Changing a minibinder against a DUF3127 domain-containing protein

A tryptophan, with arginines close by in the sequence, marked one end of the binding site on this DUF3127 domain-containing protein from Gammaproteobacteria. The site lay mostly on strands, and the starting design was a helical minibinder of 92 residues. All structures and outcomes here were computed, and none was measured.

Target sequence: MAYQASGRLHKIFDTEQKSANFQAREFVIEVQDGQYPQMIKFQLVQDKCNLIDGFSEGDMIDVDFDLRGREWNERFFTNLQAWRISHAGEASGGGAASGAASGPASGAAPAGGGAASGDFDDDIPF

Starting binder: GPSFSEEDYEEFYTDSMSYWDYLHYYNNGGGKPTEEQARKFYAHLKDAAKEKYPAIYAALEKIDEETFIRKLLKKGPGAVMDDLFEALKAAQ

Predicted complex (target, then binder):
Amino acid sequence: MAYQASGRLHKIFDTEQKSANFQAREFVIEVQDGQYPQMIKFQLVQDKCNLIDGFSEGDMIDVDFDLRGREWNERFFTNLQAWRISHAGEASGGGAASGAASGPASGAAPAGGGAASGDFDDDIPF
Amino acid sequence: GPSFSEEDYEEFYTDSMSYWDYLHYYNNGGGKPTEEQARKFYAHLKDAAKEKYPAIYAALEKIDEETFIRKLLKKGPGAVMDDLFEALKAAQ
């Protein structure tokens, strides 16, 4: 199940070439949640770095993304990898002005994620 | 000698795992990792570290590529990144 967030495009960063074969691009949306906005960062990778090209800071957008998360060194890292961006209110086919009703898109995590980590044989030395 | 910071490794780790997520989920559909993906990941790590993270690059050069590939395929990318971090700490 894909996740979606909506907000005002606050900041678009430049594409960064992380290696010869990998590029990534970040952007931030402002999500109103009570009295203070939440600044939510998303990442675009590879060819998806171009998805934000049709948008400007200040635009109200809908972002479809995947949850990516890891534990390392007793710390937890969450990365919101966007794979689709659309202008808010761009309902499919016109007239979805009431898009606010889509709030409870439950993020059903795939049941299979991470289950394959059970192999204890780590005697391969560096 | 040159030291590293945990913040530098954290940045290197998160960028590199983003590439792995691309290879694994978008390019392979979340299937069983392949030798080709593991070699691409290894090449990425060295290339990404070469200019920006000299201590990490030095540690990577000490790691045998075939051993890296075998461990990644068996234990996953997190295990090899943990080993790299431990090697960096031991070099201090």

The binder's first helix made most of the contacts, running from that tryptophan, the target's W72, past its R70 and F22 to its V45. The second helix met the target's S19 and A20. Each step made three changes to the incumbent, meaning the best design so far. Changed residues always belong to the binder.

Step 1 made E10D, D15I and Y22F in the first helix. E10 had paired with the target's R75 and lain against its W72 and F77, D15 had paired with its K18, and Y22 had covered its V45 and Q46. Engineered into the incumbent, these changes greatly loosened predicted binding. No reliable bound arrangement emerged. Isoleucine cannot form D15's salt bridge, which was one possible cause.

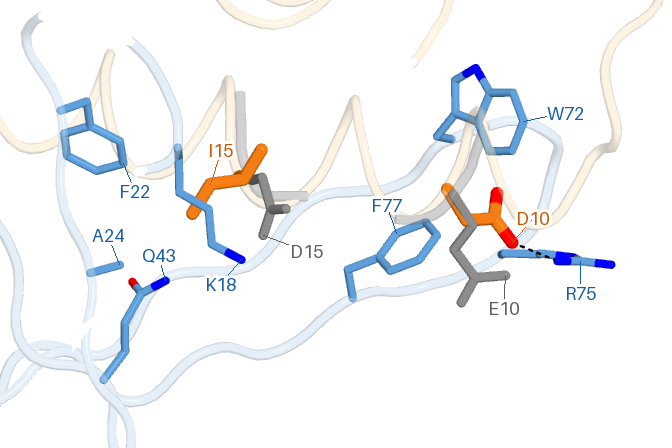
E10D and D15I near the target's K18, R75 and F77, with old side chains gray, new ones orange and target residues blue. These views use one predicted model apiece and draw its polar contacts as dashes; the text follows the consensus of the predictions, so the two can differ.

Step 2 combined Y13F, where the tyrosine rested on the target's R70 and W72, with E36R and K40L, at second-helix positions without lasting contacts. With these on board, the predicted result was an improvement in binding, and the variant became the incumbent. F13 kept both partners, R36 stayed clear, and L40 grazed the target's N21, while contacts with its F126 and N73 faded elsewhere. The hydroxyl seemed dispensable, but the contacts did not explain the gain.

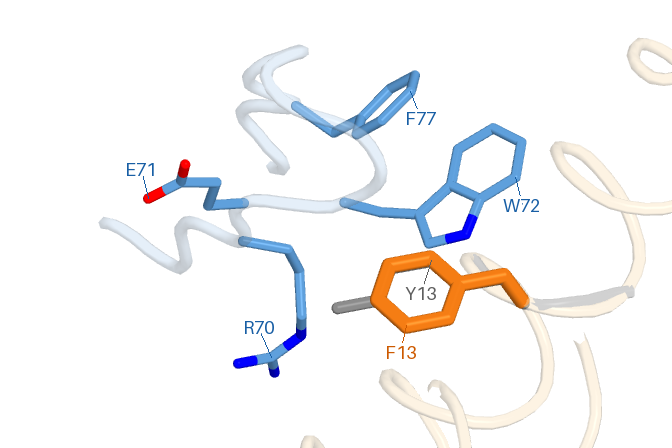
Y13F beside the target's R70 and W72.

Step 3 tried Y9W, Y26R and F85V. Y9 and the fifth helix's F85 both leaned on the target's W72, while Y26 touched its V45 and hydrogen-bonded to its D66. The variant was modelled as a worse binder than the incumbent. W9 and V85 still reached the tryptophan, but the binder shifted, leaving R26 against the target's F120 and near its K48. Trading a hydrogen bond for a like-charged neighbor probably hurt.

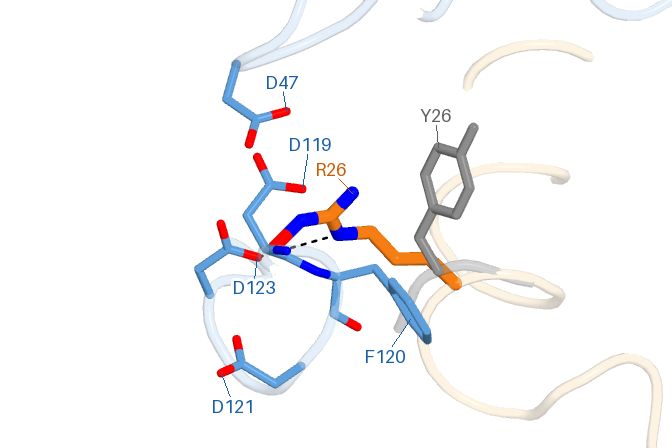
Y26R near the target's F120 and D121, with the old binder laid onto the new pose.

Step 4 brought D21L, D47E and D82Q. D21 had lain against the target's R68 and paired with its R70. The binder's D47 had touched the target's S19 and hydrogen-bonded to its A20 backbone, and D82 had brushed its W72. For this variant, predicted affinity fell steeply. The binder could not be placed with confidence, perhaps because leucine offered two arginines no countercharge.

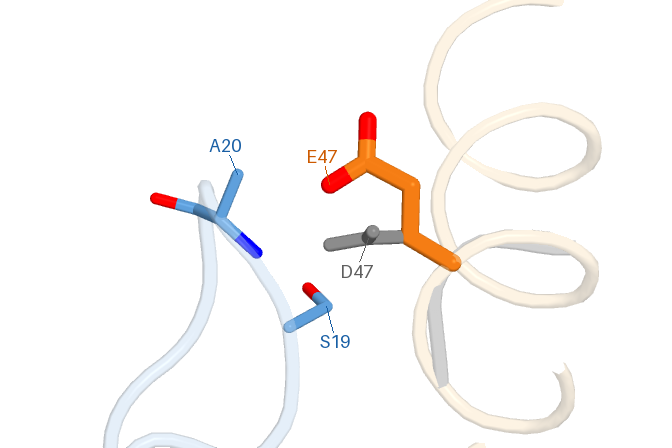
D47E by the target's S19 and A20, with the variant laid onto the earlier pose.

In step 5, E10D shortened the side chain meeting the target's R75 and F77, Y26K replaced the ring at its V45 and D66, and A48V enlarged a residue skimming its K18 and S19. Together they severely weakened computed binding. No trustworthy complex resulted, so blame was hard to assign, though a positive charge at position 26 had again accompanied a loss.

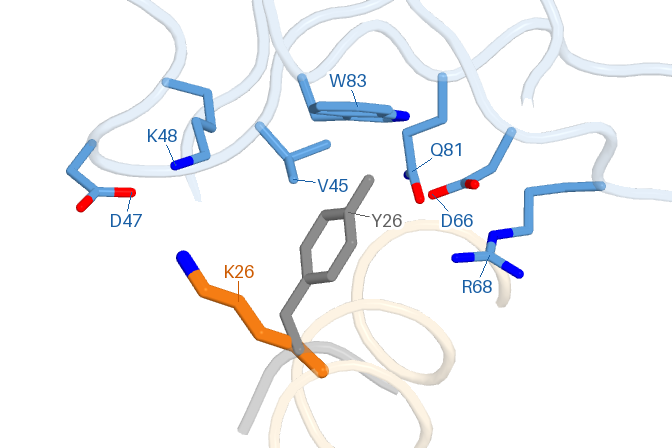
Y26K near the target's V45, K48 and D66, with the variant laid onto the earlier pose.

Step 6 made D15R, Y26L and F85Y, whose original side chains met the target's K18, its V45 and D66, and its W72, respectively. Built into the incumbent, they loosened predicted binding greatly, and the binder's placement was uncertain. The charge reversal was a natural suspect, since arginine would face a lysine where aspartate had made a salt bridge.

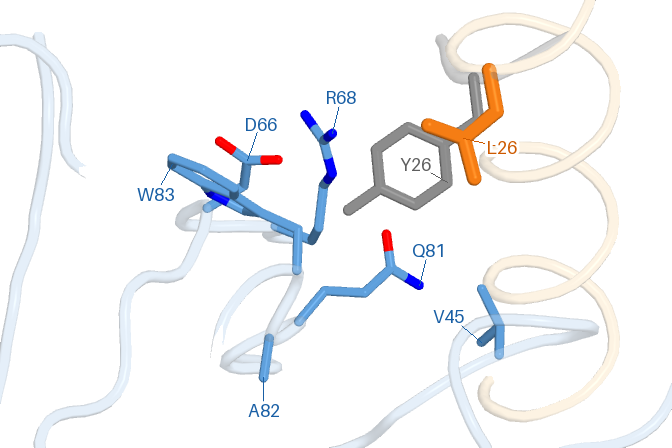
Y26L near the target's V45, D66 and W83, with the variant laid onto the earlier pose.

Step 7 tried E6V, M17F and Y22H. E6 had only just reached the target's N73, M17 had lain along its R70, and Y22 had covered its V45 and Q46. Taking these on meant a predicted loss of binding. In a shifted pose, V6 met the target's R75, F17 stayed on its R70, and H22 hydrogen-bonded to its Q46 and F126 backbone. Neither binder position 22 nor 26 now covered the target's V45, which may have outweighed the new bonds.

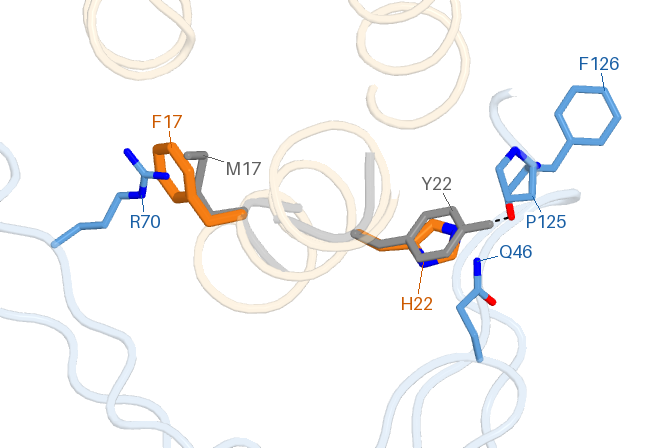
Y22H and M17F with the target's Q46, R70 and F126, the old binder laid onto the new pose.

Step 8 introduced Y19I, D21K and F85I. Y19 had sat against the target's N21 and F22, D21 against its R68 and R70, and F85 against its W72. This was predicted to be a far worse binder than the incumbent, with no dependable pose. Lysine plausibly turned an attraction to the arginines into repulsion, although two aromatic rings were lost as well.

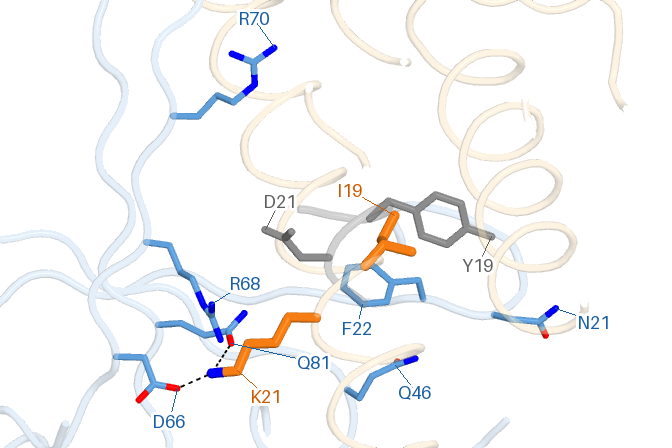
D21K and Y19I with the target's N21, F22, R68 and R70.

Step 9 made E6N, M17A and Y22A, returning to the residues by the target's N73, R70, and V45 and Q46. Expected affinity dropped far below the incumbent's. There was no convincing complex to inspect, but cutting two large side chains to methyl groups presumably removed much of the helix's packing surface.

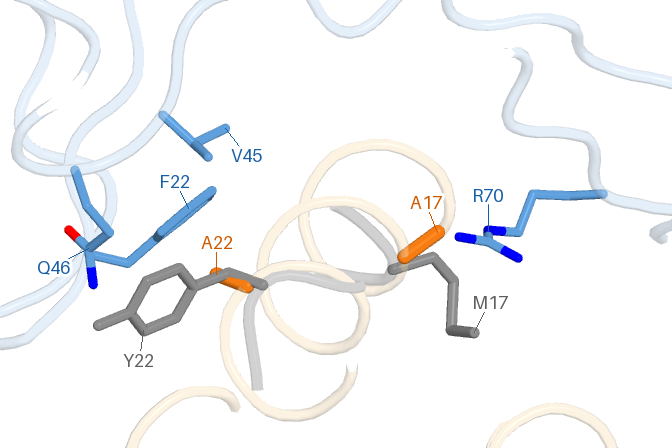
Y22A and M17A by the target's V45, Q46 and R70, with the variant laid onto the earlier pose.

Step 10 combined S18T, Y19D and Y25A. S18 had nestled against the target's F22 and hydrogen-bonded to its Q43 and N79, Y19 had touched its N21 and F22, and Y25 had rested on its R68. The set sharply weakened predicted binding and left the pose unresolved. Crowding by threonine's extra methyl group or the loss of two rings could have been responsible.

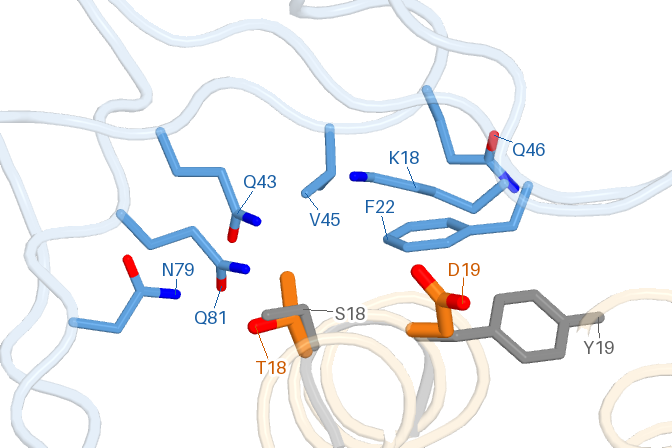
Y19D and S18T near the target's F22, Q43 and N79, with the variant laid onto the earlier pose.

Step 11 tried G29P, H44F and F85Y. G29 lay in a loop with no regular partner, and F85 touched the target's W72. H44, on the second helix, contacted the target's K18, S19 and F22 and hydrogen-bonded to that serine. Placed in the incumbent, the changes greatly loosened modelled binding. Y85 kept its contact and P29 made none. F44 still lay on the target's S19 and F22 but lacked the hydrogen bond, and the binder's Y22 and Y26 left the target's V45. The missing bond or a loop strained by proline might explain this.

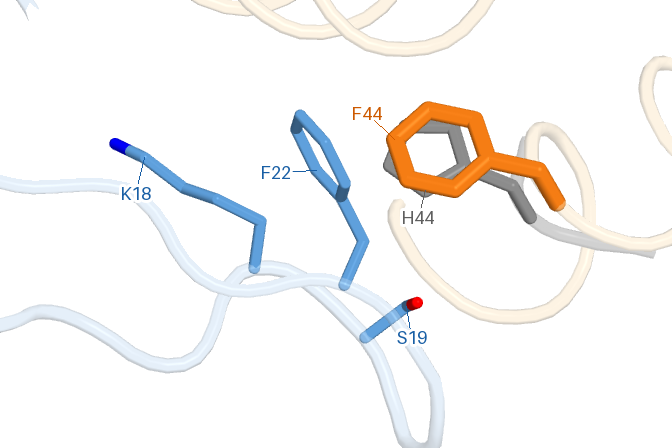
H44F beside the target's K18, S19 and F22.

Step 12 repeated G29P and H44F, now with Y9F at another contact with the target's W72. The computed result was a large loss of binding. F9 held its contact, but F44 again made no hydrogen bond, the binder moved, and Y26 lost the target's V45 and D66. Suspicion fell on the shared pair of changes, without separating them.

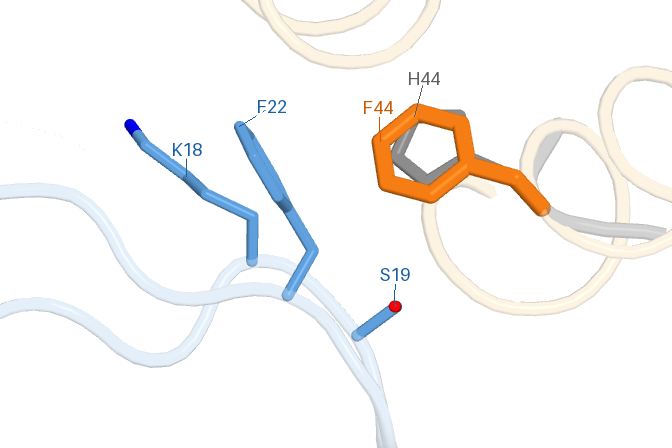
H44F with the target's K18, S19 and F22, the old binder laid onto the new pose.

Step 13 made T14I, Y22T and H44S, at residues touching the target's F77, its V45 and Q46, and its K18, S19 and F22, respectively. The variant was a worse predicted binder than the incumbent. I14 and T22 kept their partners. S44 retained the hydrogen bond but not the histidine's packing, and the binder's S18 lost its bond to the target's N79. Position 44 seemed to need bulk as well as polarity.

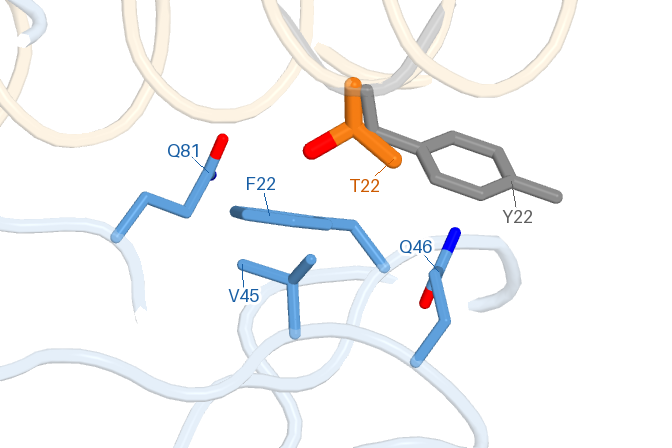
Y22T beside the target's V45 and Q46.

Step 14 brought D15E, D21Y and H44F, altering the salt bridges to the target's K18 and R70 and the hydrogen bond to its S19. Predicted affinity fell a long way, and no clear pose was found. Tyrosine lacked the charge and phenylalanine the hydrogen-bonding atoms, so two polar anchors were probably lost at once.

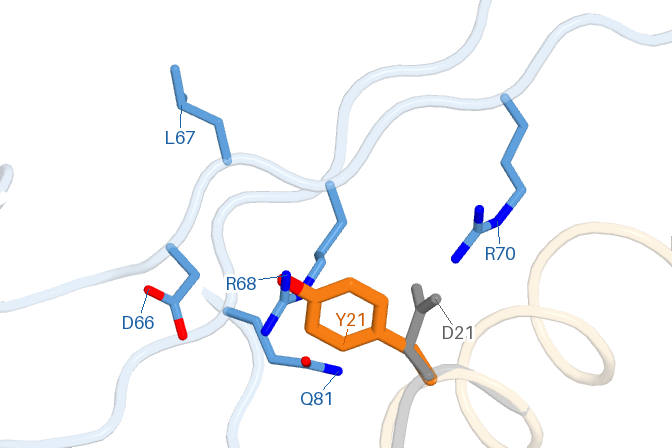
D21Y near the target's R68 and R70, with the variant laid onto the earlier pose.

Step 15 combined E10V, N27L and F85Y. E10 had paired with the target's R75 and touched its F77, N27 had made no lasting contact, and F85 had leaned on its W72. The trio improved predicted binding and was carried forward in the new incumbent. V10 lay against the target's W72 and F77, L27 reached its D121, and both Y85 and the binder's E6 met the tryptophan. Nonpolar packing against two rings may have been worth more than a salt bridge, though no single change could be credited.

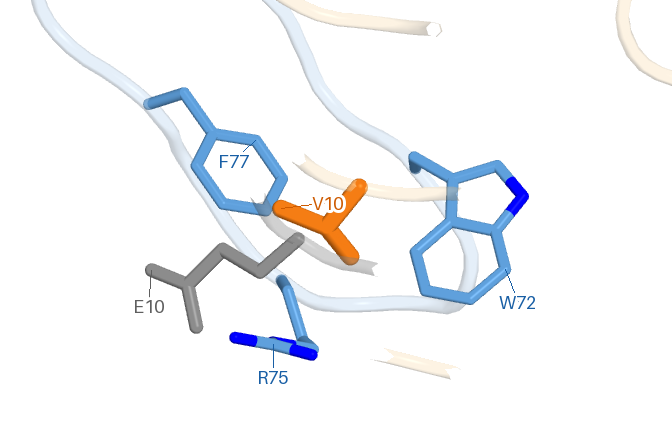
E10V among the target's W72, R75 and F77.

Step 16 made E7R, F13A and L27A. E7 had grazed the target's R75, F13 had rested on its R70 and W72, and L27 on its D121. Engineered into the new incumbent, they greatly loosened expected binding. None of the new side chains held a contact, and the shifted binder lost the packing of T14 on the target's F77 and of Y26 on its V45. The F13 ring had likely helped seat the whole helix.

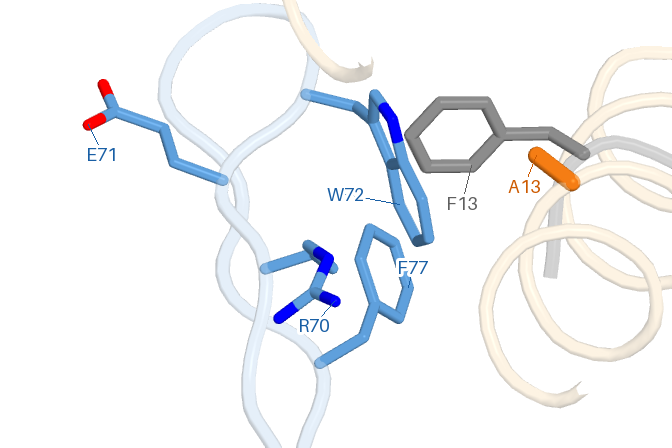
F13A beside the target's R70 and W72.

Step 17 joined S18T to G29P in the loop and H44F. S18 had hydrogen-bonded to the target's Q43 and N79, and H44 to its S19. Adopting these led to a large predicted loss of binding. T18 and F44 both still touched the target's F22, but those bonds were gone, and Y26 lost the target's V45 and D66. Threonine's methyl group may have kept its hydroxyl from sitting where serine's had.

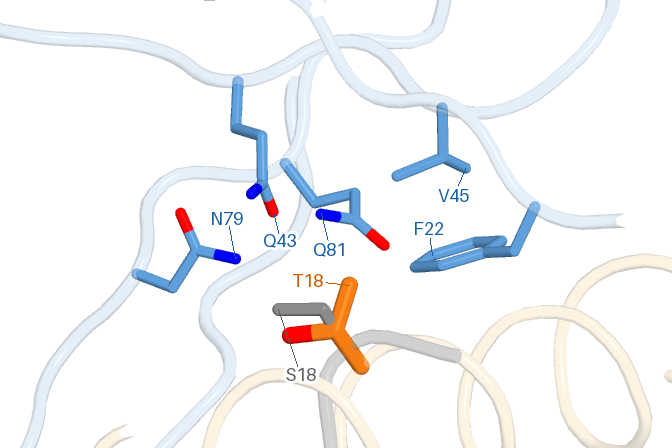
S18T with the target's F22, Q43 and N79.

Step 18 tried F13A, Y26F and H44Y, at residues meeting the target's R70 and W72, its V45 and D66, and its S19 and F22. The variant was computed to be a far worse binder than the incumbent. The pose moved, A13 lost contact, F26 merely brushed the target's K48, and Y44 packed without a hydrogen bond. Aromatic rings alone apparently did not suffice at positions 26 and 44, though F13A could have accounted for the loss.

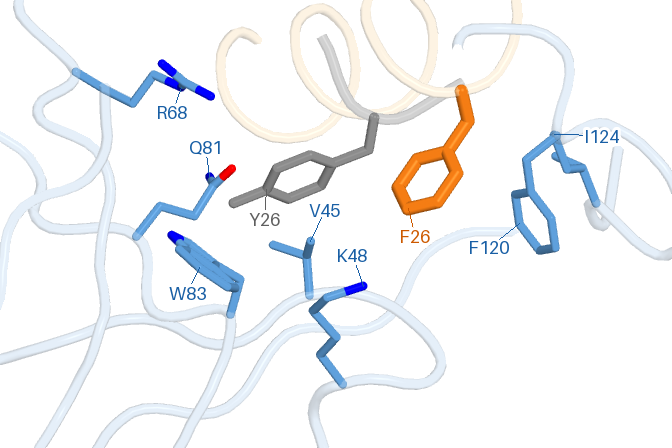
Y26F near the target's V45, K48 and W83.

Step 19 made E6F, V10W and Y22T. E6 had touched the target's W72, V10 its W72 and F77, and Y22 its V45 and Q46. Predicted affinity fell relative to the incumbent. Both new rings met the target's W72 and R75, and W10 also its F76 and F77, but T22 left the tyrosine's partners for the target's F126. Extra packing at one end of the helix seemingly did not repay that loss at the other.

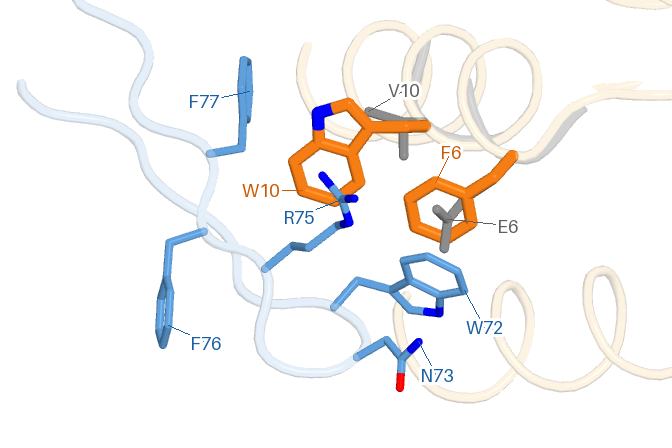
V10W and E6F with the target's W72, R75, F76 and F77.

The best design overall came from step 15 and carried E10V, Y13F, N27L, E36R, K40L and F85Y. It was predicted to bind better than the start, with a confidently modelled interface.

Final binder: GPSFSEEDYVEFFTDSMSYWDYLHYYLNGGGKPTERQARLFYAHLKDAAKEKYPAIYAALEKIDEETFIRKLLKKGPGAVMDDLYEALKAAQ

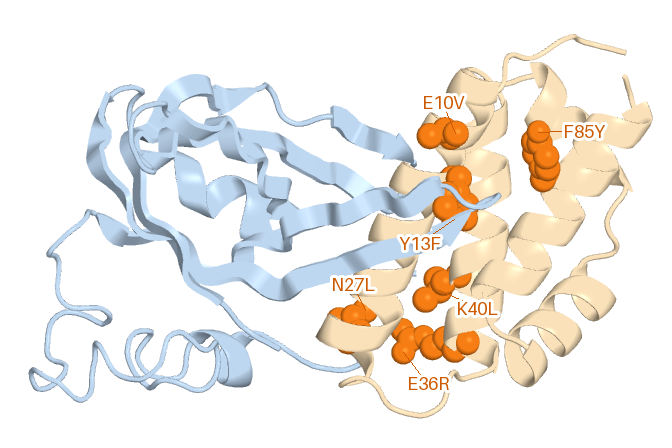
The whole final complex, with the target pale blue, the binder pale orange and side chains that differ from the start as orange spheres.

For this target, the predictions favored a helix that combined nonpolar packing with well-placed polar anchors, although changes made in threes left each preference an inference. Around the target's W72, F77 and R70, they favored aromatic rings at binder positions 9, 13 and 85, valine at 10, and the packing of T14 and M17. The anchors were the binder's D15 opposite the target's K18, D21 opposite its R68 and R70, a small S18 bonding to its Q43 and N79, and H44 both packing against and bonding to its S19. Binder tyrosines 19, 22, 25 and 26 covered the target's F22, V45 and R68, with Y26 also bonding to its D66.

The predictions went against variants that removed or reversed the charge at binder positions 15 or 21, shrank the rings at 13 or 22, put a positive charge at 26, or replaced S18 or H44. Proline at 29 was suspect too, but was never tried apart from H44F. Both predicted gains left the polar anchors and those four tyrosines in place.